# Nanobody replacements against an ABC transporter domain

The target was an ABC transporter domain-containing protein from Pseudomonadota, and the binder was a nanobody (VHH). Every structure here was generated by a model, and every binding effect was predicted from those structures rather than measured.

Target sequence: MALLNFEWLKKGSQKDNEKPLLKIKNLRVRLGTRLVFEDLDLTIYRGDQIKVTGSNGAGKSTLLNAIMGVDPIEHGEIAFNGLDITNHSINERTKLGMSYTMQRKNVFPKLTVEENLQLALGNKGYHLFEQSFPRWSKDIKPEVIVDTLSGGQKQKLAVGMTVCKESLLYLLDEPLAGMSSDAKEDFFNFKRSTVIFIEHK

Starting nanobody: QVQLVESGGGLVQAGGSLRLSCAASGSDFFDSIMGWYRQAPGKQRELVAAINDEGSTIYADSVKGRFTISRDNAKNTVYLQMNSLKPGDTAVYYCNLFPQHGYEGDEYWGQGTQVTVSS

Predicted complex (target, then binder):
Amino acid sequence: MALLNFEWLKKGSQKDNEKPLLKIKNLRVRLGTRLVFEDLDLTIYRGDQIKVTGSNGAGKSTLLNAIMGVDPIEHGEIAFNGLDITNHSINERTKLGMSYTMQRKNVFPKLTVEENLQLALGNKGYHLFEQSFPRWSKDIKPEVIVDTLSGGQKQKLAVGMTVCKESLLYLLDEPLAGMSSDAKEDFFNFKRSTVIFIEHK
Amino acid sequence: QVQLVESGGGLVQAGGSLRLSCAASGSDFFDSIMGWYRQAPGKQRELVAAINDEGSTIYADSVKGRFTISRDNAKNTVYLQMNSLKPGDTAVYYCNLFPQHGYEGDEYWGQGTQVTVSS
Repeated sequence: MALLNFEWLKKGSQKDNEKPLLKIKNLRVRLGTRLVFEDLDLTIYRGDQIKVTGSNGAGKSTLLNAIMGVDPIEHGEIAFNGLDITNHSINERTKLGMSYTMQRKNVFPKLTVEENLQLALGNKGYHLFEQSFPRWSKDIKPEVIVDTLSGGQKQKLAVGMTVCKESLLYLLDEPLAGMSSDAKEDFFNFKRSTVIFIEHK
Repeated sequence: QVQLVESGGGLVQAGGSLRLSCAASGSDFFDSIMGWYRQAPGKQRELVAAINDEGSTIYADSVKGRFTISRDNAKNTVYLQMNSLKPGDTAVYYCNLFPQHGYEGDEYWGQGTQVTVSS
């Protein structure tokens, strides 16, 4: 069994969140012939900030994909905000208030920064990003073609495109990759509802 | 594998209209950006318009108010309605599909359709 480590960097108020936001019971996921999870249980409350770590191949991204409905599950139940979403489509889960990023292809490299943000967040997208992450926006000019950005700059843009949209749960695949210590500080200081994010150990 | 087939190009007089279509086949149409780029002789390929699967759009400044991109997810098809065409719109128009959940290098292009606007 591959080993995932769950670290609650911040716990939401249990008194204010008596019902779980996300509950996973007996999750079994198989990719081809490989069993990734056999009986995974996970309970997430509103306001939780959770870091997921583990070795490569431990199933970090598979967990996020299963929660989002990208990968099928073989067995188990997933409940979100009190609703059984086990068989919901990605689109239905998004409409229920789930947002996610994947480490790769989270930005449109042939478009400008402003165009990326407009597609993700609407007409006021760049303004919302600038308001939410003022130090990141100084580093990432709106007219720049995204393909010319560094890996860290692309990652800041990808994270901004996701977390600046209001959601109940954010699923972030390696959101801090390539970021400086100051940029990581800005990520952790940004207020958001509930986050599960993957990081290398 | 994704395949993109453009249609609707042709010769039109200035001030006229054309509607381009791009039919996508494969499993990557959902949760993708589809768009139109164009390339005139001797010029670099440039964005014309793009649309995500939720209907959010962007347009090049040169076509705003004249061109409209739309998307029919049930038919896996993106359209470009081009009104008030100018000779400067003459180019080969390429359909593009960029899946949000694919691997790196998963960007697909059509073979192009010629639009010629005569004065």

Numbering runs sequentially along each chain and follows no antibody scheme.

In the starting model, the binder's CDR2 lay against a target helix. Ile58 touched target Leu111, Glu115, Gln118 and Leu119, while Asn52 and Ser56 also met that last leucine. The backbone of binder Thr57 hydrogen-bonded to target Gln118, and binder Glu54 formed a salt bridge with target Lys165. In CDR1, Phe30 rested on target Asn91, and Ile33 spanned target Phe108 and Leu119. Framework Leu47 touched target Leu111.

CDR3 followed a target loop. Its Phe98 and Gln100 both leaned on target Phe108, its His101 reached target Tyr100 and Met102, and its Glu107 paired with target Lys110. The backbones of binder Tyr103 and Asp106 hydrogen-bonded to target Lys105.

## Trial 1: Glu54→Gln + His101→Phe

Glu54 had supplied the salt bridge to target Lys165, and His101 had touched target Tyr100 and Met102. Against the starting design, the first incumbent, the pair was predicted to leave binding essentially unchanged, and it was not kept.

Gln54 had no stable partner, while Phe101 lay against target Val70, Ile90 and Tyr100. Added hydrophobic contact may have offset the lost salt bridge, or neither may have mattered much.

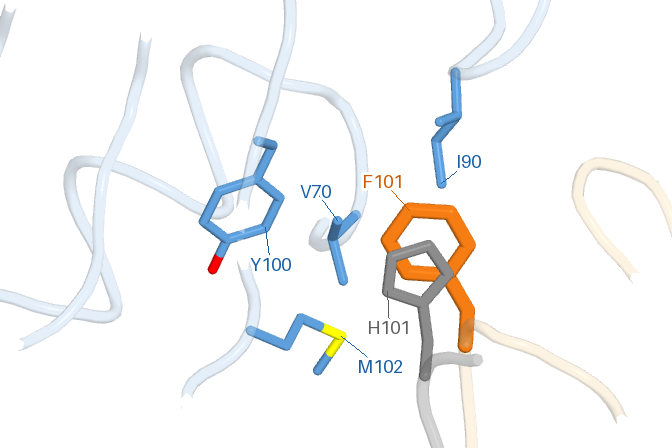
His101→Phe beside target Val70, Ile90, Tyr100 and Met102, with the old side chain gray, the new one orange and target residues blue. In every panel, a dashed line is a polar contact in that particular model; the description keeps to bonds found in a majority of the models.

## Trial 2: Asn52→Ser

In CDR2, Asn52 had hydrogen-bonded to the backbone of target Leu119. The variant showed improved predicted binding and became the incumbent.

Ser52 only grazed that leucine, and the nanobody shifted on the target. Losing a hydrogen bond did not explain the gain, although the shorter side chain may have let the binder settle more comfortably.

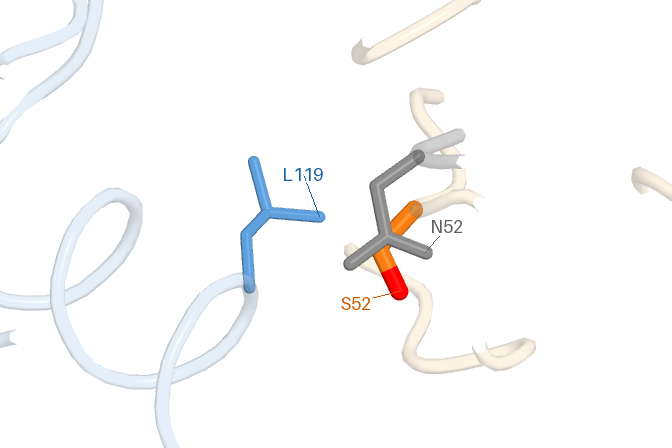
Asn52→Ser beside target Leu119.

## Trial 3: Phe98→Gly + Tyr103→Phe

Within CDR3, Phe98 had covered target Phe108 and Pro109, whereas Tyr103 now had no lasting contact. With these replacements, the nanobody was predicted to bind more loosely, so the incumbent stayed.

Gly98 scarcely reached target Phe108, and Phe103 found target Val107, Val146 and Lys154. Binder Phe30 and Ser52 gained contacts, but binder Gln100 and His101 left target Phe108 and Tyr100, respectively. Stripping an aromatic ring from a hydrophobic patch was a plausible cause, though the pair did not isolate it.

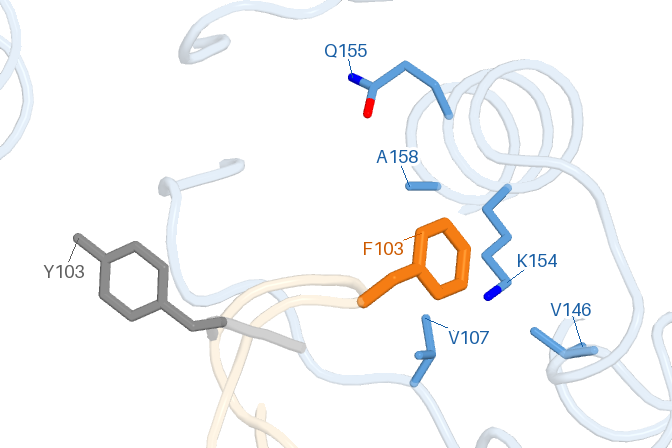
Tyr103→Phe, with the old binder overlaid on the new pose, near target Val107, Val146 and Lys154.

## Trial 4: Ser56→Asn + Phe98→Leu

Ser56 had rested on target Leu119, and Phe98 on target Phe108 and Pro109. Compared with the incumbent, the variant's computed binding was judged about equivalent, and it was set aside.

Asn56 hydrogen-bonded to the backbone of target Leu119 and extended its packing to target Gly122. Leu98 held target Phe108 but lost the neighboring proline. A gain in CDR2 may have cancelled a loss in CDR3.

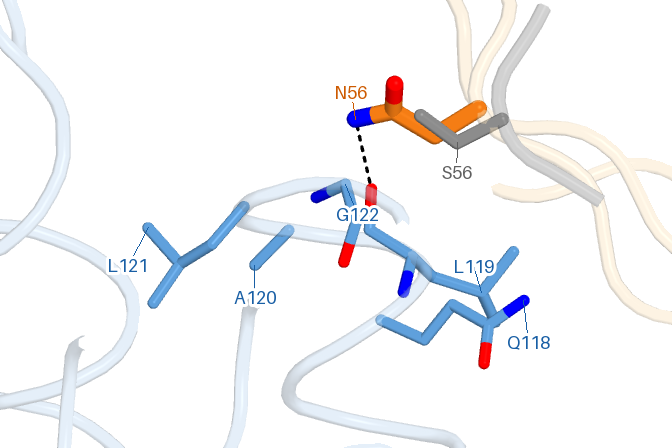
Ser56→Asn beside the target stretch from Gln118 to Gly122.

## Trial 5: Ile58→Tyr + His101→Trp

Ile58 had sat among target Leu111, Glu115, Gln118 and Leu119, and His101 against target Tyr100. For this variant, predicted binding deteriorated sharply, and both replacements were dropped.

Tyr58 lost target Gln118, and Trp101 traded its tyrosine partner for target Val70 and Ile90. Binder Phe30 gained target Thr94, but binder Phe98 and Gln100 came away from target Pro109 and Phe108, respectively. Either larger ring could have disturbed how the nanobody sat.

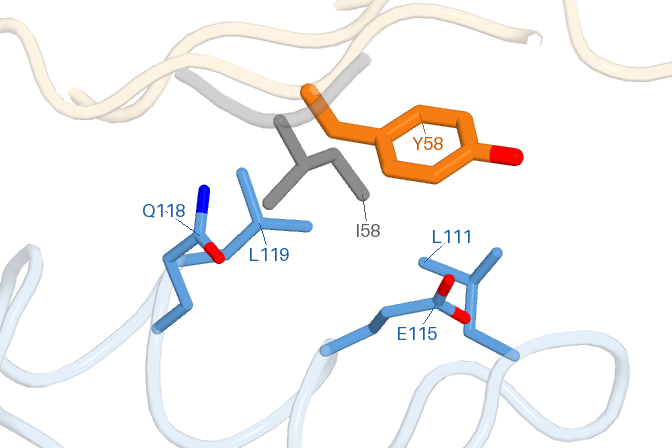
Ile58→Tyr among target Leu111, Glu115, Gln118 and Leu119.

## Trial 6: Phe30→Ser + Thr57→Asn

In the incumbent, Phe30 had touched target Ile90, and the Thr57 backbone had bonded to target Gln118. The variant was expected to bind about as avidly as the incumbent and was not adopted.

Ser30 met target Asn91 through packing and a backbone hydrogen bond, and Asn57 preserved the bond to target Gln118. Elsewhere the binder gained contacts with target Ile90 and Asp71 and shed some with target Phe108, Pro109 and Leu119, apparently an even exchange.

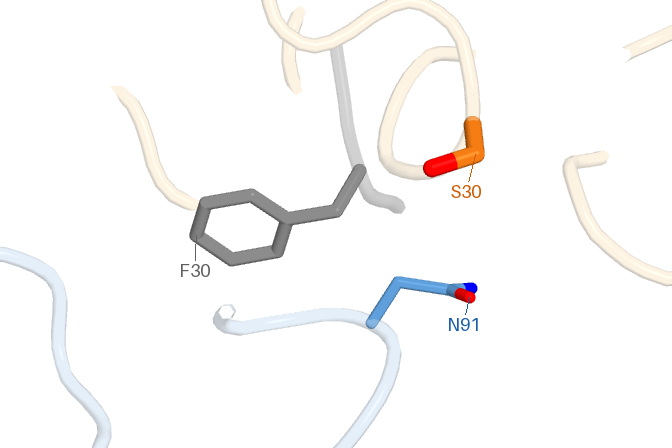
Phe30→Ser near target Asn91, with the old binder overlaid on the new pose.

## Trial 7: Ser56→Asn + Ile58→Val

Both CDR2 residues had touched target Leu119, with Ile58 also reaching target Leu111, Glu115 and Gln118. Against the incumbent, the pair was predicted to make a better binder, and both were carried forward alongside Ser52.

Asn56 again bonded to the backbone of target Leu119 and touched target Gly122. Val58 gave up target Leu111 but retained the helix contacts. The amide's longer reach offered a likely explanation, though a contribution from the smaller valine could not be excluded.

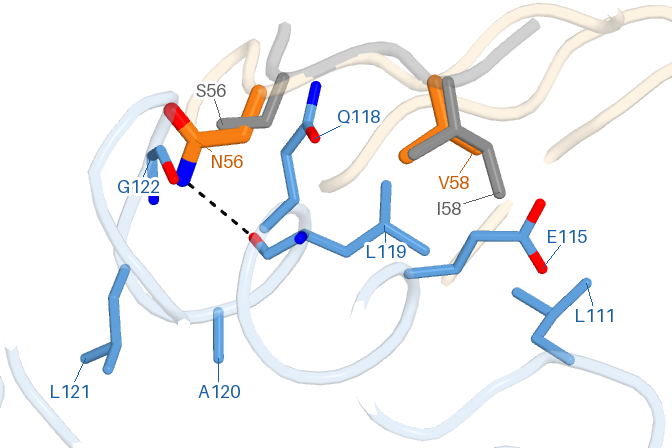
Ser56→Asn + Ile58→Val beside target Leu111, Glu115, Gln118, Leu119 and Gly122.

## Trial 8: Phe30→Val + Phe98→Gly

In this incumbent, Phe30 had lain on target Asn91, and Phe98 on target Phe108 and Pro109. The variant showed reduced binding in the model and was discarded.

Val30 touched target Ile90, Gly98 held nothing steadily, and binder Gln100 lost target Phe108. Both variants carrying Gly98 had now fared worse, strengthening the inference that this patch needed a substantial hydrophobic side chain.

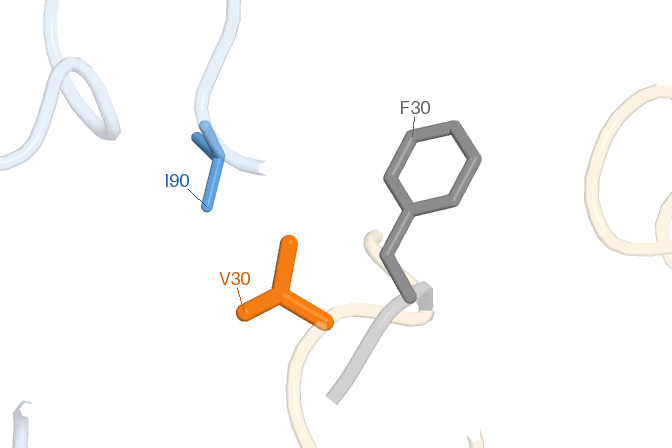
Phe30→Val near target Ile90, with the old binder overlaid on the new pose.

## Trial 9: Ser52→Arg + Gly102→Asp

By now Ser52 had a hydrogen bond to the backbone of target Leu119, while Gly102 in CDR3 merely brushed target Met102 and Lys105. With this pair, the nanobody was predicted to bind much like the incumbent, which was retained.

Asp102 formed a salt bridge with target Arg104. Arg52 only skimmed target Leu119 and Ala120, and binder Ala50 and Asn56 each lost some packing. A looser CDR2 may have absorbed any benefit from the charge pair.

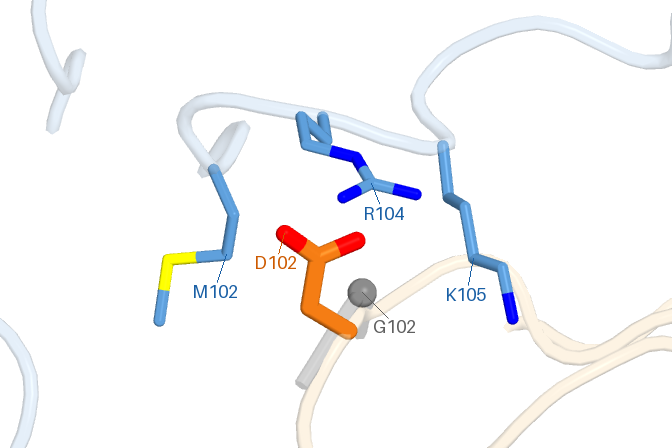
Gly102→Asp beside target Met102, Arg104 and Lys105.

## Trial 10: Gly105→Glu

Gly105 in CDR3 had made no consistent contact with the target. Its replacement was judged roughly equivalent in predicted binding and was not kept.

Glu105 found no steady partner either. Simply adding negative charge to the loop facing target Arg104 and Lys105 seemed insufficient.

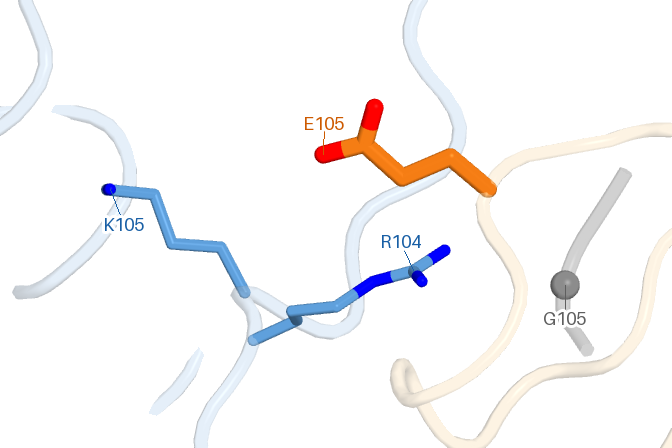
Gly105→Glu shown with target Arg104 and Lys105.

## Trial 11: Tyr103→Phe

Tyr103 had made only glancing contact with target Met102. For this variant, modelled binding persisted about unchanged, and the incumbent stood.

Phe103 leaned on target Arg104 without evident benefit. The hydroxyl appeared dispensable, which further implicated Gly98 in trial 3, although the background differed.

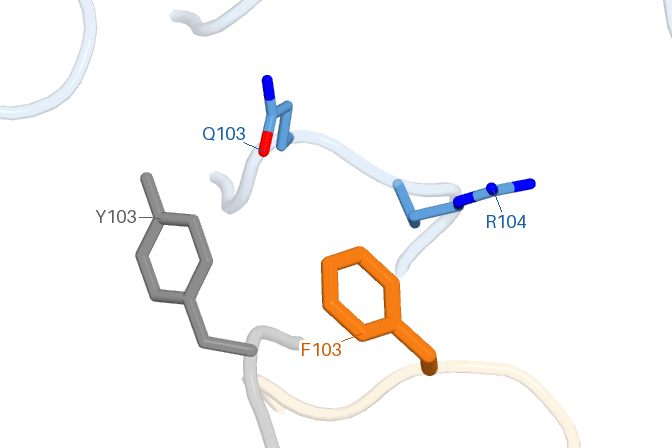
Tyr103→Phe near target Gln103 and Arg104, with the old binder overlaid on the new pose.

## Trial 12: Asp53→Glu + Glu54→Arg

In CDR2, Asp53 had lacked a stable partner, and Glu54 had paired with target Lys165. The variant was expected to bind about as avidly as the incumbent and was left behind.

Glu53 hydrogen-bonded to target Asn91, and binder Ser52 gained packing against target Leu119. Arg54 placed a positive charge near target Lys165. Together with trial 1, this suggested that the original salt bridge was either modest in value or readily compensated.

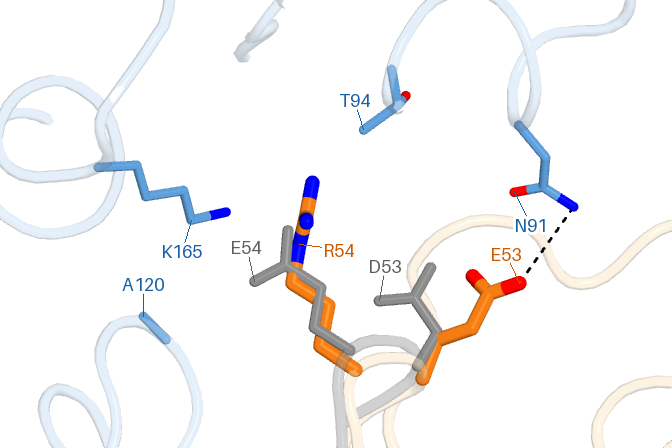
Asp53→Glu + Glu54→Arg near target Asn91, Thr94, Ala120 and Lys165.

## Trial 13: Thr57→Glu + Gln100→Ile

Thr57 had bonded through its backbone to target Gln118, and Gln100 had rested on target Phe108. The pair was predicted to leave binding about where it was, so neither was carried forward.

Glu57 kept the backbone bond, while Ile100 made only faint contact with target Asn106. Packing from binder position 100 therefore seemed less important than that from position 98.

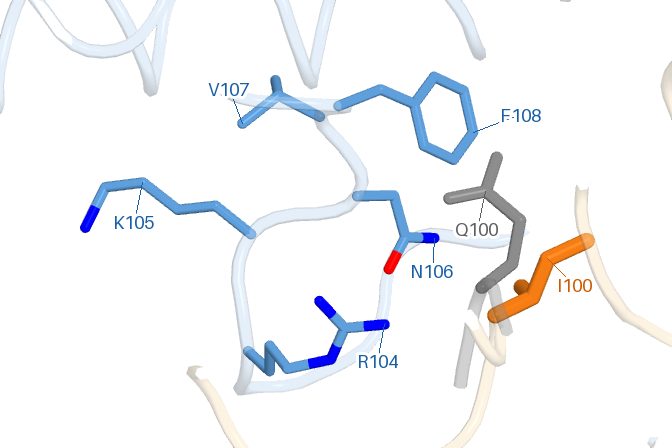
Gln100→Ile beside the target loop from Arg104 to Phe108.

## Trial 14: Thr57→Ile

The link from Thr57 to the target had been its main-chain hydrogen bond with Gln118. This variant showed essentially unchanged predicted binding and did not displace the incumbent.

Ile57 made the same bond, as asparagine and glutamate had. The position probably tolerated such different side chains because its backbone did the work.

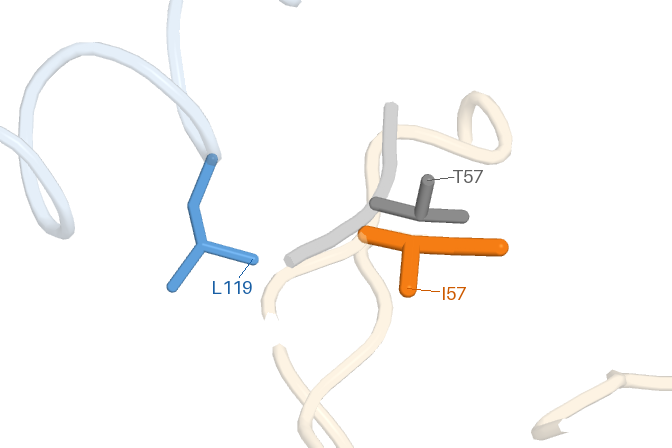
Thr57→Ile shown with target Leu119.

## Trial 15: Gly102→Gln + Tyr103→Asp

Both CDR3 residues had grazed target Met102, and Gly102 had also brushed target Lys105. With this pair, the nanobody was predicted to bind more tightly, and it became the incumbent.

Gln102 lay against target Gln103 and Arg104, forming a backbone-to-backbone hydrogen bond with the former and bonding to the backbone of the latter. Asp103 had no steady contact. Binder Asp31 gained a salt bridge with target Arg104, while binder Phe98 and the Pro99 backbone engaged target Lys105. The contacts pointed to glutamine fastening the two loops together, but aspartate might have helped shape CDR3.

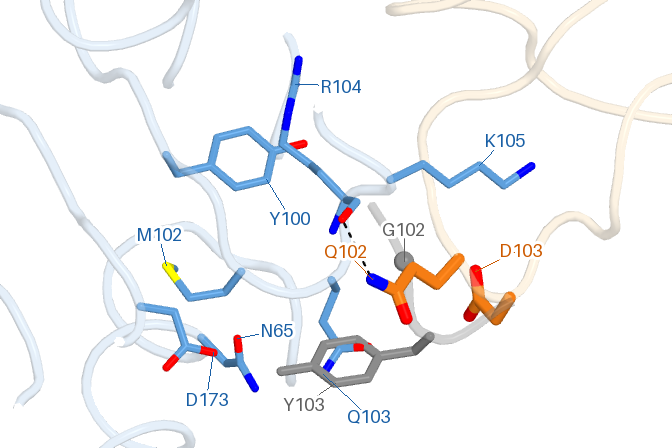
Gly102→Gln + Tyr103→Asp near target Tyr100, Met102, Gln103, Arg104 and Lys105.

## Trial 16: Ile33→Leu + Asn56→Asp

Ile33 had bridged target Phe108 and Leu119, and Asn56 had bonded to that leucine's backbone while touching target Gly122. The variant's computed binding was judged comparable to the incumbent's, and it was not kept.

Leu33 preserved both hydrophobic contacts. Asp56 retained only packing against target Leu119, consistent with losing the amide donor, while binder Gln100 gained a bond to the backbone of target Lys105. The Asn56 hydrogen bond thus appeared dispensable in this setting.

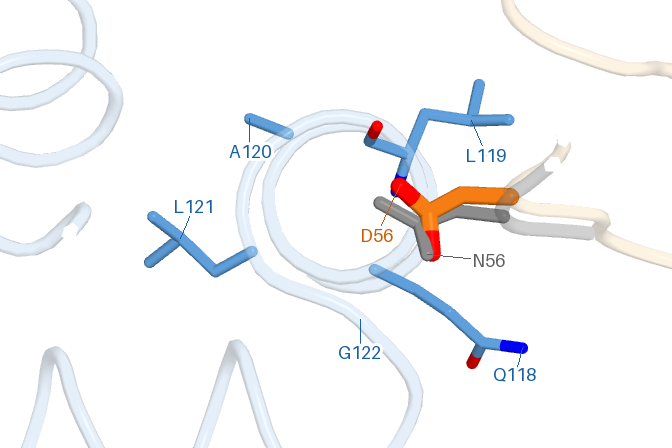
Asn56→Asp beside the target stretch from Gln118 to Gly122.

## Trial 17: Val58→Ile

Val58 had touched target Glu115, Gln118 and Leu119, and this replacement restored the starting residue. Predicted binding persisted largely unchanged, so valine stayed.

Ile58 met the same residues, while binder Leu47 lost target Leu111. The two branched side chains seemed interchangeable here, indirectly favoring Asn56 as the source of the gain in trial 7.

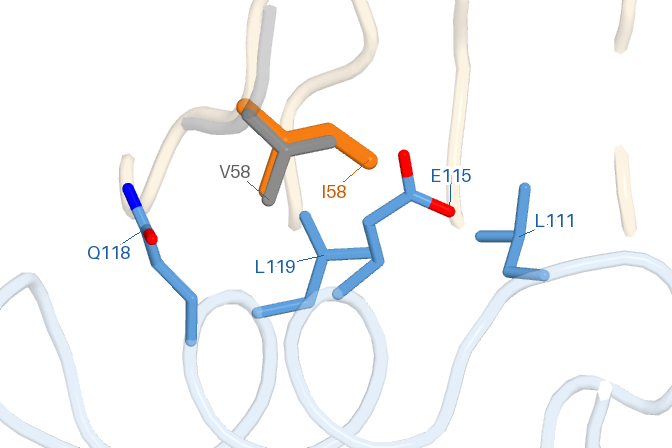
Val58→Ile among target Leu111, Glu115, Gln118 and Leu119.

## The final design and what the target favored

The overall best design came from trial 15 and carried Asn52→Ser + Ser56→Asn + Ile58→Val + Gly102→Gln + Tyr103→Asp. It was predicted to bind far better than the start, with a confidently modelled interface.

Final nanobody: QVQLVESGGGLVQAGGSLRLSCAASGSDFFDSIMGWYRQAPGKQRELVAAISDEGNTVYADSVKGRFTISRDNAKNTVYLQMNSLKPGDTAVYYCNLFPQHQDEGDEYWGQGTQVTVSS

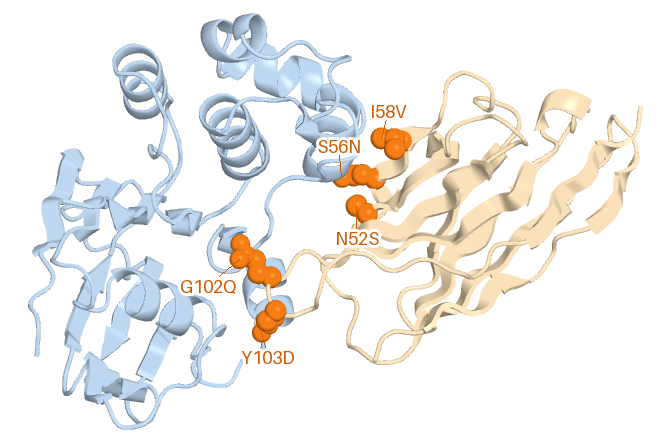
The whole final complex, with the target pale blue, the binder pale orange and side chains that differ from the start as orange spheres.

The predictions favored a binder that held both the target helix around Leu119 and the target loop from Gln103 to Lys110. At the helix, they favored a small serine at binder position 52, the only improvement isolated by a single replacement. They also favored asparagine at 56 alongside valine or isoleucine at 58, with an aliphatic residue at 33 bridging helix and loop.

Along the loop, they favored a sizeable hydrophobic residue at binder position 98 over target Phe108, with phenylalanine also covering target Pro109. Glutamine at binder 102, introduced with aspartate at 103, supplied hydrogen bonds to the target backbone. Binder Glu107 paired with target Lys110 in both the starting and final designs, but was never tested.

Binder positions 54, 57 and 105 tolerated the replacements tried, and a new salt bridge did not guarantee a gain. The predictions argued against glycine at 98 and, most strongly, against combining bulky tyrosine at 58 with tryptophan at 101.